A nanobody against a PemK/MazF family toxin

The target is a type II toxin-antitoxin system PemK/MazF family toxin from Thermoplasmata, possibly a single domain of it: MIIENLQIWSADVWFEEGTQSKPRPVIVVDSVSYSILQLTSKTEREGYVIKDWEKAGLRKPSVIRTDRLVILRESDFKDYVGTLTERDVEGFLTYLRSNPPYH

The starting nanobody, numbered sequentially along its chain, is: QVQLQESGGGLVQAGGSLRLSCAASGSIFSIIEFGWYRQAPGKQRELVAVIFEKRTRYADSVKGRFTISRDNAKNTVYLQMDSLRPEDTAVYYCNALTLLRGPTQYWGQGTQVTVSS

Predicted structure:
Amino acid sequence: MIIENLQIWSADVWFEEGTQSKPRPVIVVDSVSYSILQLTSKTEREGYVIKDWEKAGLRKPSVIRTDRLVILRESDFKDYVGTLTERDVEGFLTYLRSNPPYH
Amino acid sequence: QVQLQESGGGLVQAGGSLRLSCAASGSIFSIIEFGWYRQAPGKQRELVAVIFEKRTRYADSVKGRFTISRDNAKNTVYLQMDSLRPEDTAVYYCNALTLLRGPTQYWGQGTQVTVSS
Repeated sequence: MIIENLQIWSADVWFEEGTQSKPRPVIVVDSVSYSILQLTSKTEREGYVIKDWEKAGLRKPSVIRTDRLVILRESDFKDYVGTLTERDVEGFLTYLRSNPPYH
Repeated sequence: QVQLQESGGGLVQAGGSLRLSCAASGSIFSIIEFGWYRQAPGKQRELVAVIFEKRTRYADSVKGRFTISRDNAKNTVYLQMDSLRPEDTAVYYCNALTLLRGPTQYWGQGTQVTVSS
């Protein structure tokens, strides 16, 4: 199983608030440490709104939450879901760079 | 915390080359993207180049002349600057983008590049 940066996986995330019986979609931001950000279908949440969510393999419009980095173990990753399109990769990285220092 | 240390700046003739280096230390495991920015006197700081893994992006004014690269083993990012012009004269700043507690950027102290005609 090869886990690479900017892939979307279904994974067990045990810091999740609320009760869920299924693994959650996550995006890999560092494949060496298994650092991830969670995705949510609550599109009012602060984060990067994925434009091409269906092409990325997601079932619903989704937001990448940028407020909470989680470090997983390799065994927490269950299923590959997909990969962001190029415009969403650029949009996501541009979103991250837009965090001005006075905030 | 991330600390960034730039080196390689200096005075060079137009048409010449310089290679900038930026060594990262501290909580480096959380760095996802490195960048080089520059600020000329009286101008706003502008993006020159960024690198995330193998993905690179350049300002139009430097495409084909500048190359950003990264050595993950040394946690160092480089900016190879070729065919330098007087308008490239600026203070060059290294930048690191981290996500540990939300998007956070760290900056180096800057290194002066001066290109004379």

All structures and effects on binding are computed predictions rather than measurements.

1. True or false: Glu33→Phe in the binder's CDR1 would cost it some binding? Result: True, the predicted loss is large against the starting design, our reference until a mutant improves on it. Glu33 forms a salt bridge with Arg97 in a target helix, whereas the Phe mutant cannot be placed reliably on the target. An uncharged ring cannot replace that charge pairing, which probably helps anchor the binder.

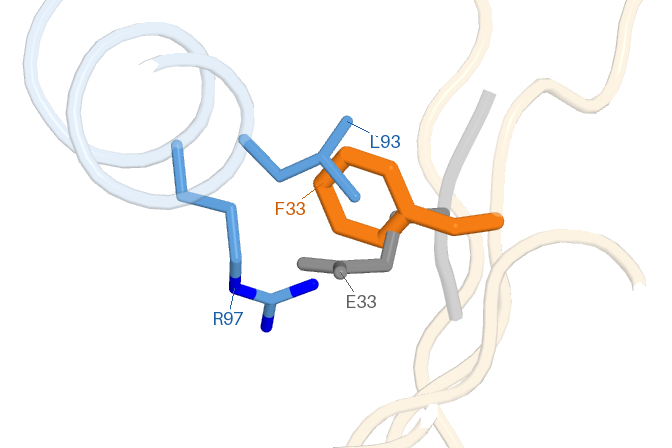
Glu33→Phe near target Leu93 and Arg97, with the old side chain gray, the new one orange and target residues blue. Throughout, dashed lines are the polar contacts of just the one model drawn; some don't hold up in repeat predictions, and the text doesn't count them.

2. What does Leu99→Tyr in CDR3 do to binding? Result: It impairs predicted binding, and Leu99 stays. The leucine rests against target Val29 and Leu96. Tyrosine keeps Leu96, reaches Leu37 and Leu69 and hydrogen-bonds to the backbone of Thr66, but loses Val29. Binder Leu97 and Gln105 also settle against target Arg97. Despite these additions, a rigid, polar-tipped ring seems to suit this hydrophobic patch less well than leucine.

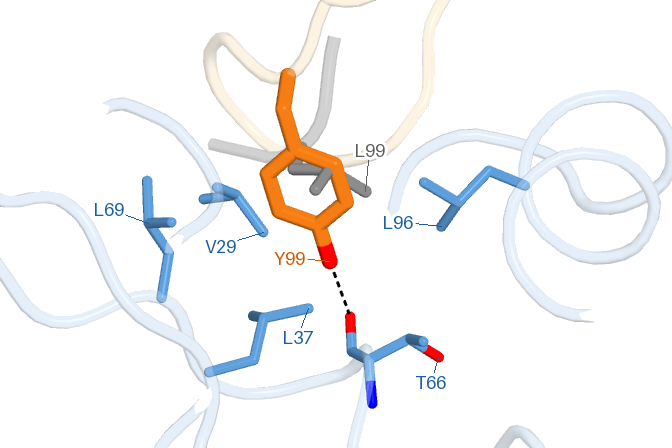
Leu99→Tyr with target Val29, Leu37, Thr66, Leu69 and Leu96.

3. What would you expect from Glu33→Trp together with Leu99→Met? Result: Expect much weaker binding; the reference stands. No dependable complex emerges to replace the one in which Glu33 pairs with target Arg97 and Leu99 lies against Val29 and Leu96. Losing the salt bridge could be enough, as the first mutant suggests, so methionine cannot be judged separately.

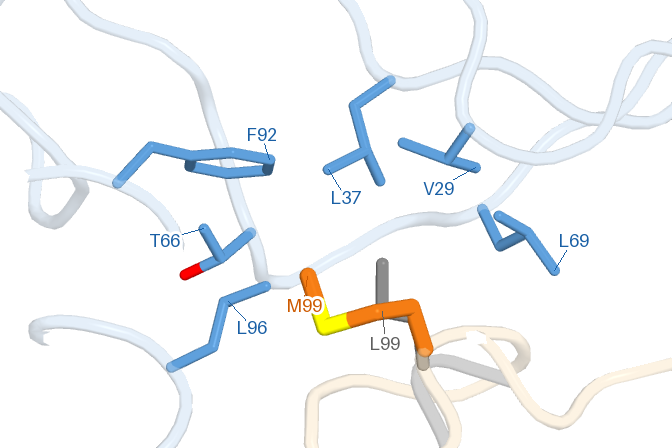
Leu99→Met, laid onto the reference pose, with target Val29, Leu37, Leu69, Phe92 and Leu96.

4. Compared with the reference, does Leu97→Gly plus Leu100→Tyr in CDR3 improve binding? Result: No, predicted binding declines sharply, and neither is kept. Binder Leu97 sits against target Leu96, while Leu100 only grazes Leu69. The mutant's position on the target is uncertain. Glycine removes a hydrophobic contact and may loosen the loop, but the tyrosine could also be responsible.

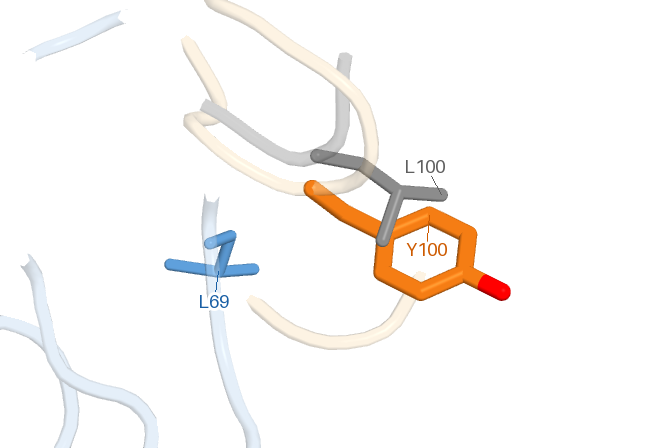
Leu100→Tyr, laid onto the reference pose, beside target Leu69.

5. What is the verdict on Glu53→Gly in CDR2 with Leu97→Gln? Result: Unfavorable, with far weaker predicted binding, so both are dropped. Glu53 lies against Asn5 in a target loop and hydrogen-bonds to it, and binder Leu97 meets target Leu96. The mutant finds no convincing binding mode. It both removes a hydrogen-bonding side chain and makes a hydrophobic one polar, and either could matter.

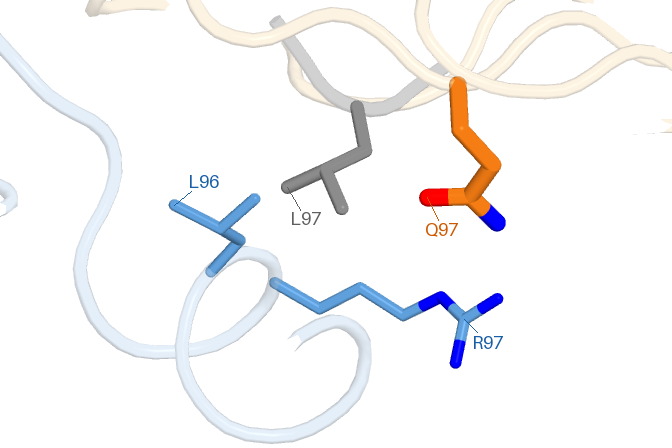
Leu97→Gln near target Leu96 and Arg97.

6. True or false: Phe52→His with Glu53→Ser in CDR2 would weaken binding? Result: True, predicted binding falls steeply, and the reference is unchanged. Phe52 covers target Asn5, Leu6 and Leu93, beside the hydrogen bond from Glu53 to Asn5. The mutant has no trustworthy placement. Histidine is probably too polar for the two leucines, and serine may be too short for Asn5, but their effects are not separated.

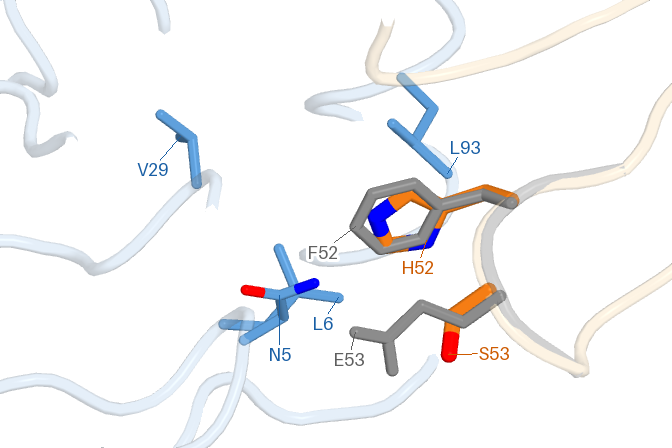
Phe52→His and Glu53→Ser, laid onto the reference pose, with target Asn5, Leu6, Val29 and Leu93.

7. How does Pro103→Lys in CDR3 affect binding? Result: It greatly impairs predicted binding, and proline stays. Pro103 nestles against target Thr66, Leu96 and Asn99, but with lysine the complex becomes uncertain. Proline offers a compact nonpolar surface and restrains the backbone, and a long, charged, flexible residue plausibly gives up both advantages.

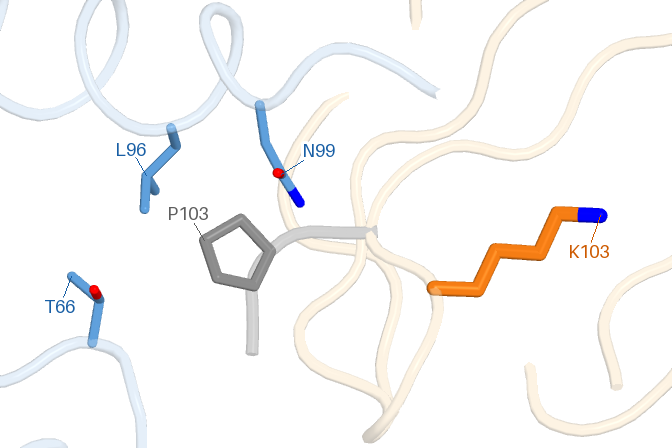
Pro103→Lys, laid onto the reference pose, with target Thr66, Leu96 and Asn99.

8. What should we expect from Ile32→Tyr in CDR1? Result: Expect weaker binding, so isoleucine remains. Ile32 only brushes target Val29 and Leu96, whereas tyrosine presses against Val29 and Leu93. Binder Leu97 and Gln105 also gain contact with target Arg97, and Pro103 with target Pro101. These contacts do not explain the decline, and they show that touching more of the target need not help.

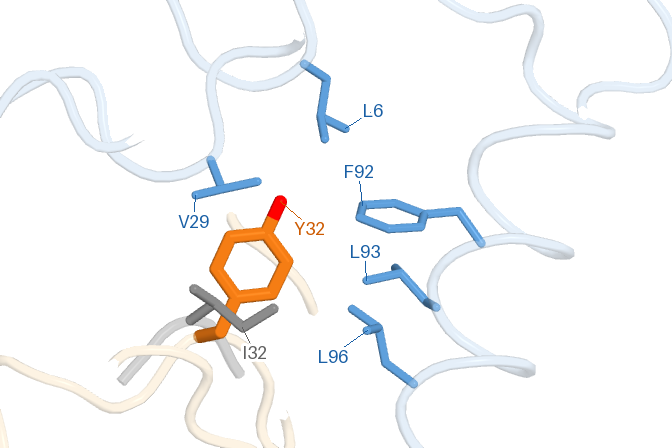
Ile32→Tyr with target Leu6, Val29, Phe92, Leu93 and Leu96.

9. Does Gly102→Tyr in CDR3 improve on the reference? Result: No, predicted binding drops heavily, and glycine stays. Gly102 hardly reaches target Thr66, yet the mutant cannot be positioned with any confidence. The loop may need glycine's backbone freedom just before Pro103, or there may be no room for a large side chain.

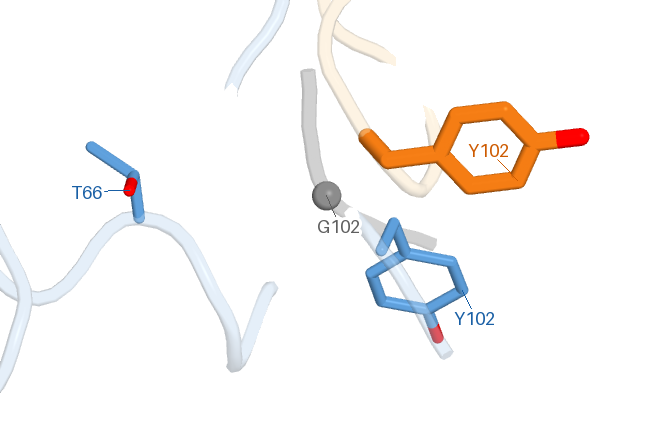
Binder Gly102→Tyr near target Thr66 and Tyr102.

10. What is the verdict on Arg57→Gly in CDR2? Result: Indifferent, with no real change in predicted binding, so it is not adopted. Arg57 sits close to the similarly charged target Arg97. Glycine makes no lasting contact, while binder Ile32 now rests on target Val29. Removing the apparent repulsion brings no benefit, which suggests that it costs little.

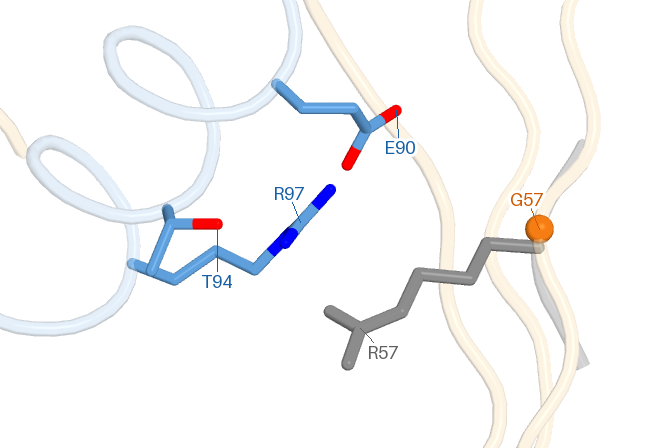
Arg57→Gly with target Glu90, Thr94 and Arg97.

11. True or false: Ser30→Ile in CDR1 would cost some binding? Result: False, it gains predicted binding and becomes the reference. Serine has no stable partner, whereas isoleucine lies against Asp30 on a target strand and Leu69 in a loop. Binder Ile32 also meets target Val29, though it did so in the previous mutant without benefit. The new nonpolar surface at position 30 is therefore the likelier cause.

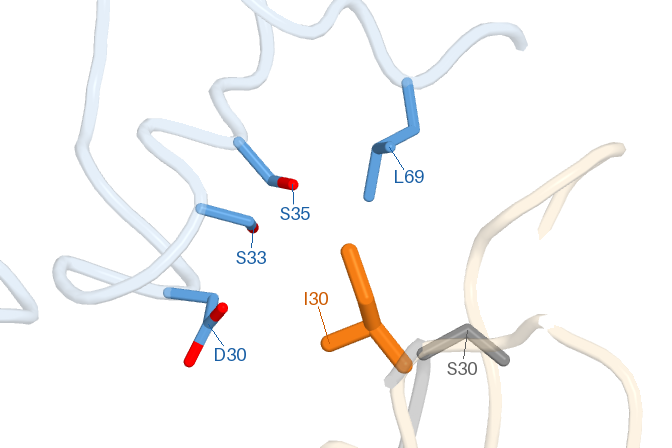
Ser30→Ile with target Asp30, Ser33, Ser35 and Leu69.

12. What do Val50→Tyr in CDR2 and Thr104→Trp in CDR3 do together? Result: They severely impair predicted binding, and neither is carried forward. Val50 touches target Arg97, and tyrosine keeps that contact while hydrogen-bonding to Glu90. Thr104 has no regular partner, whereas tryptophan reaches target Pro101 and His103. Binder Pro103, however, leaves target Thr66. The added bulk may displace CDR3, but neither ring can be blamed individually.

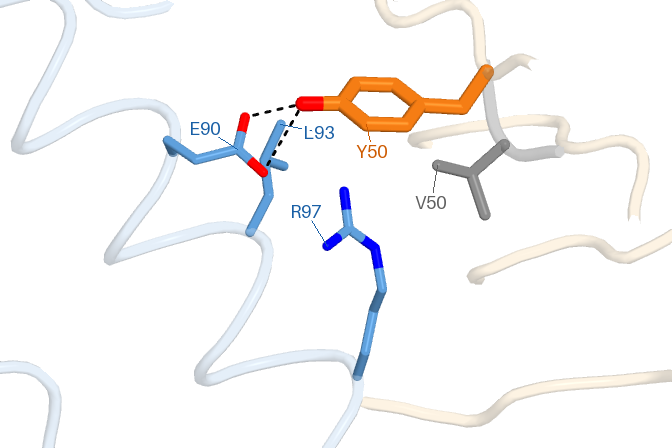
Val50→Tyr with target Glu90, Leu93 and Arg97.

13. What would you expect from Ile30→Asp in the binder? Result: Expect weaker binding; isoleucine is retained. Its contacts with target Asp30 and Leu69 vanish, aspartate finds no steady replacement, and binder Ile32 slips off target Val29. Like serine, aspartate offers little nonpolar surface, and its charge may also be repelled by the target's Asp30.

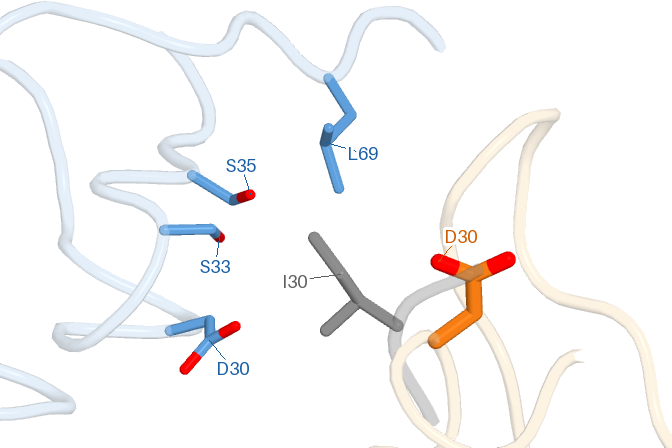
Binder Ile30→Asp with target Asp30, Ser33, Ser35 and Leu69.

14. With Ile30 in place, does Gly102→Tyr improve binding? Result: No, predicted binding again declines sharply, and the mutation is set aside. Glycine skims target Thr66 and Asp67, while tyrosine makes no consistent contact. Binder Leu99 also loses target Leu96, and Pro103 loses Thr66. This supports the inference that glycine matters through the shape it allows CDR3 to take.

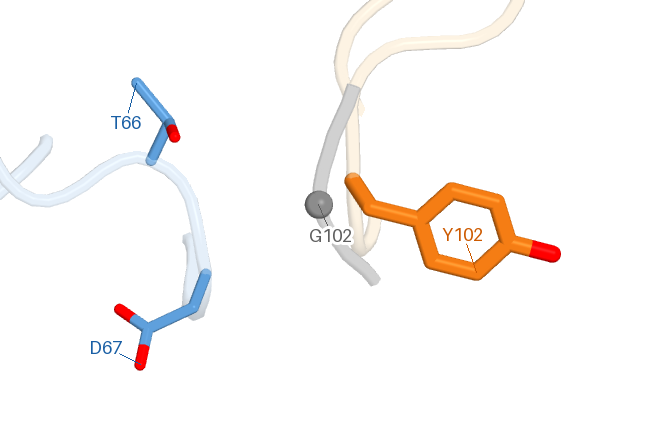
Gly102→Tyr with target Thr66 and Asp67.

15. What is the verdict on Leu100→Asn with Gln105→His in CDR3? Result: Favorable, with stronger predicted binding, and both enter the reference. Asn100 only grazes target Leu69, as leucine did. His105 keeps glutamine's hydrogen bond to the backbone of target Arg97 and adds packing against Arg97 and Pro101. A ring that can both pack and hydrogen-bond is an appealing explanation, but neither mutation is tested alone.

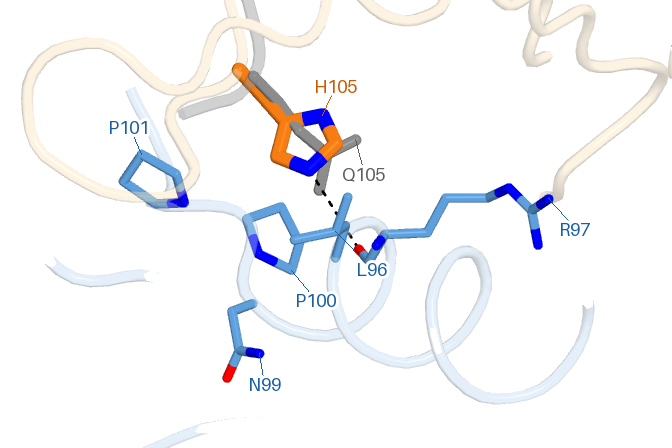
Gln105→His with target Leu96, Arg97, Asn99, Pro100 and Pro101.

16. True or false: Leu99→Thr would give up some binding? Result: True, predicted binding is weaker, and leucine stays. Threonine still touches target Leu96 but no longer reaches Val29, and a contact gained between binder Phe52 and target Asn5 does not compensate. Tyrosine also lost Val29, so this site seems to want leucine's shape and nonpolar character.

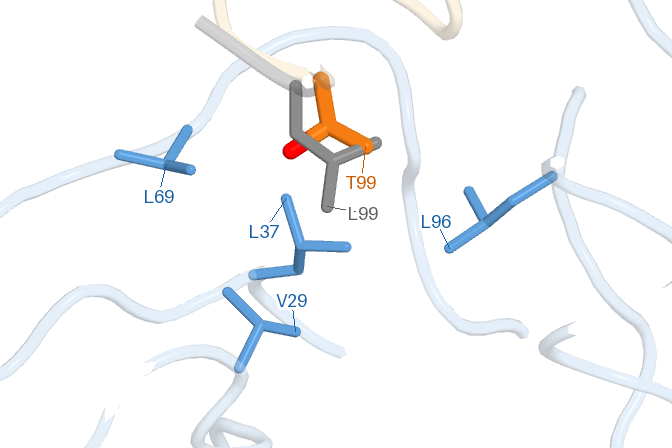
Leu99→Thr with target Val29, Leu37, Leu69 and Leu96.

17. What does Glu53→Asp in CDR2 do to binding? Result: It enhances predicted binding, and this mutant becomes the reference. Aspartate keeps the hydrogen bond to target Asn5 without packing against it, while binder Phe52 gains contact with Asn5. Framework residues Arg45 and Trp107 also meet target Tyr102. The shorter side chain may let the binder settle slightly differently while holding the same polar partner.

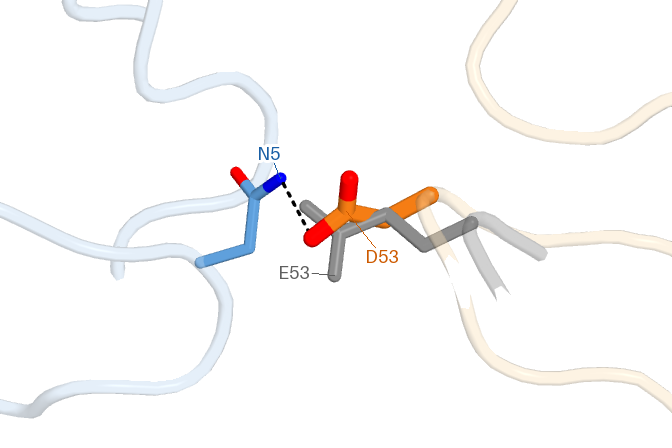
Glu53→Asp beside target Asn5.

18. What should we expect from Arg55→Lys in CDR2 with Gly102→Glu? Result: Expect much weaker binding, so neither is kept. Lysine preserves arginine's salt bridge to target Glu86 and its contact with Val89, and adds Leu6. Glu102 only skims target Thr66, where glycine skimmed Asp67 too. Binder Arg45, Phe52 and Leu99 lose target Tyr102, Asn5 and Val29, respectively. The earlier tyrosine mutants make replacing glycine the likelier cause, though lysine is not cleared.

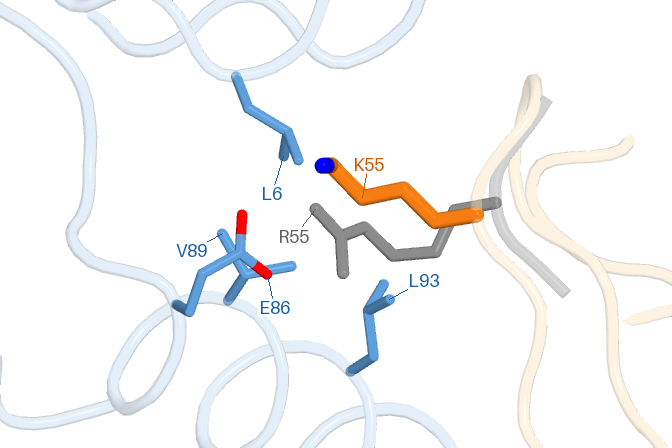
Arg55→Lys with target Leu6, Glu86, Val89 and Leu93.

The best design overall carries Ser30→Ile, Glu53→Asp, Leu100→Asn and Gln105→His. It is predicted to bind far better than the start, through a confidently modelled interface.

Its sequence is: QVQLQESGGGLVQAGGSLRLSCAASGSIFIIIEFGWYRQAPGKQRELVAVIFDKRTRYADSVKGRFTISRDNAKNTVYLQMDSLRPEDTAVYYCNALTLNRGPTHYWGQGTQVTVSS

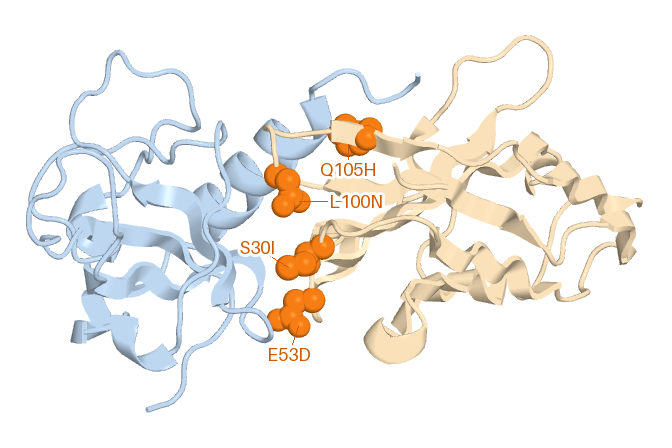
The final complex, with the target pale blue, the binder pale orange and side chains that differ from the start as orange spheres.

What does this target want from a binder? The predictions favor nonpolar side chains over its hydrophobic strand and helix residues. In the final model, binder Phe52 covers target Leu6, Val29 and Leu93, and Leu99 fits against Val29, Leu37, Leu69 and Leu96. Binder Leu97 and Pro103 also rest on target Leu96, while Ile30 and Ile32 extend the contact to target Asp30 and Val29.

Around that patch, the predictions favor matched polar partners: binder Glu33 for target Arg97, Arg55 for Glu86, and the short Asp53 for Asn5. Binder Val50 and His105 lie against target Arg97, although the benefit of His105 is seen only together with Asn100. Position 57 appears tolerant.

The predictions argue against removing the charge at binder position 33, placing an acid at 30, or replacing Leu99, Gly102 or Pro103. They also discourage adding bulk simply to gain contacts, since every mutant that introduces phenylalanine, tyrosine or tryptophan is predicted to bind less well.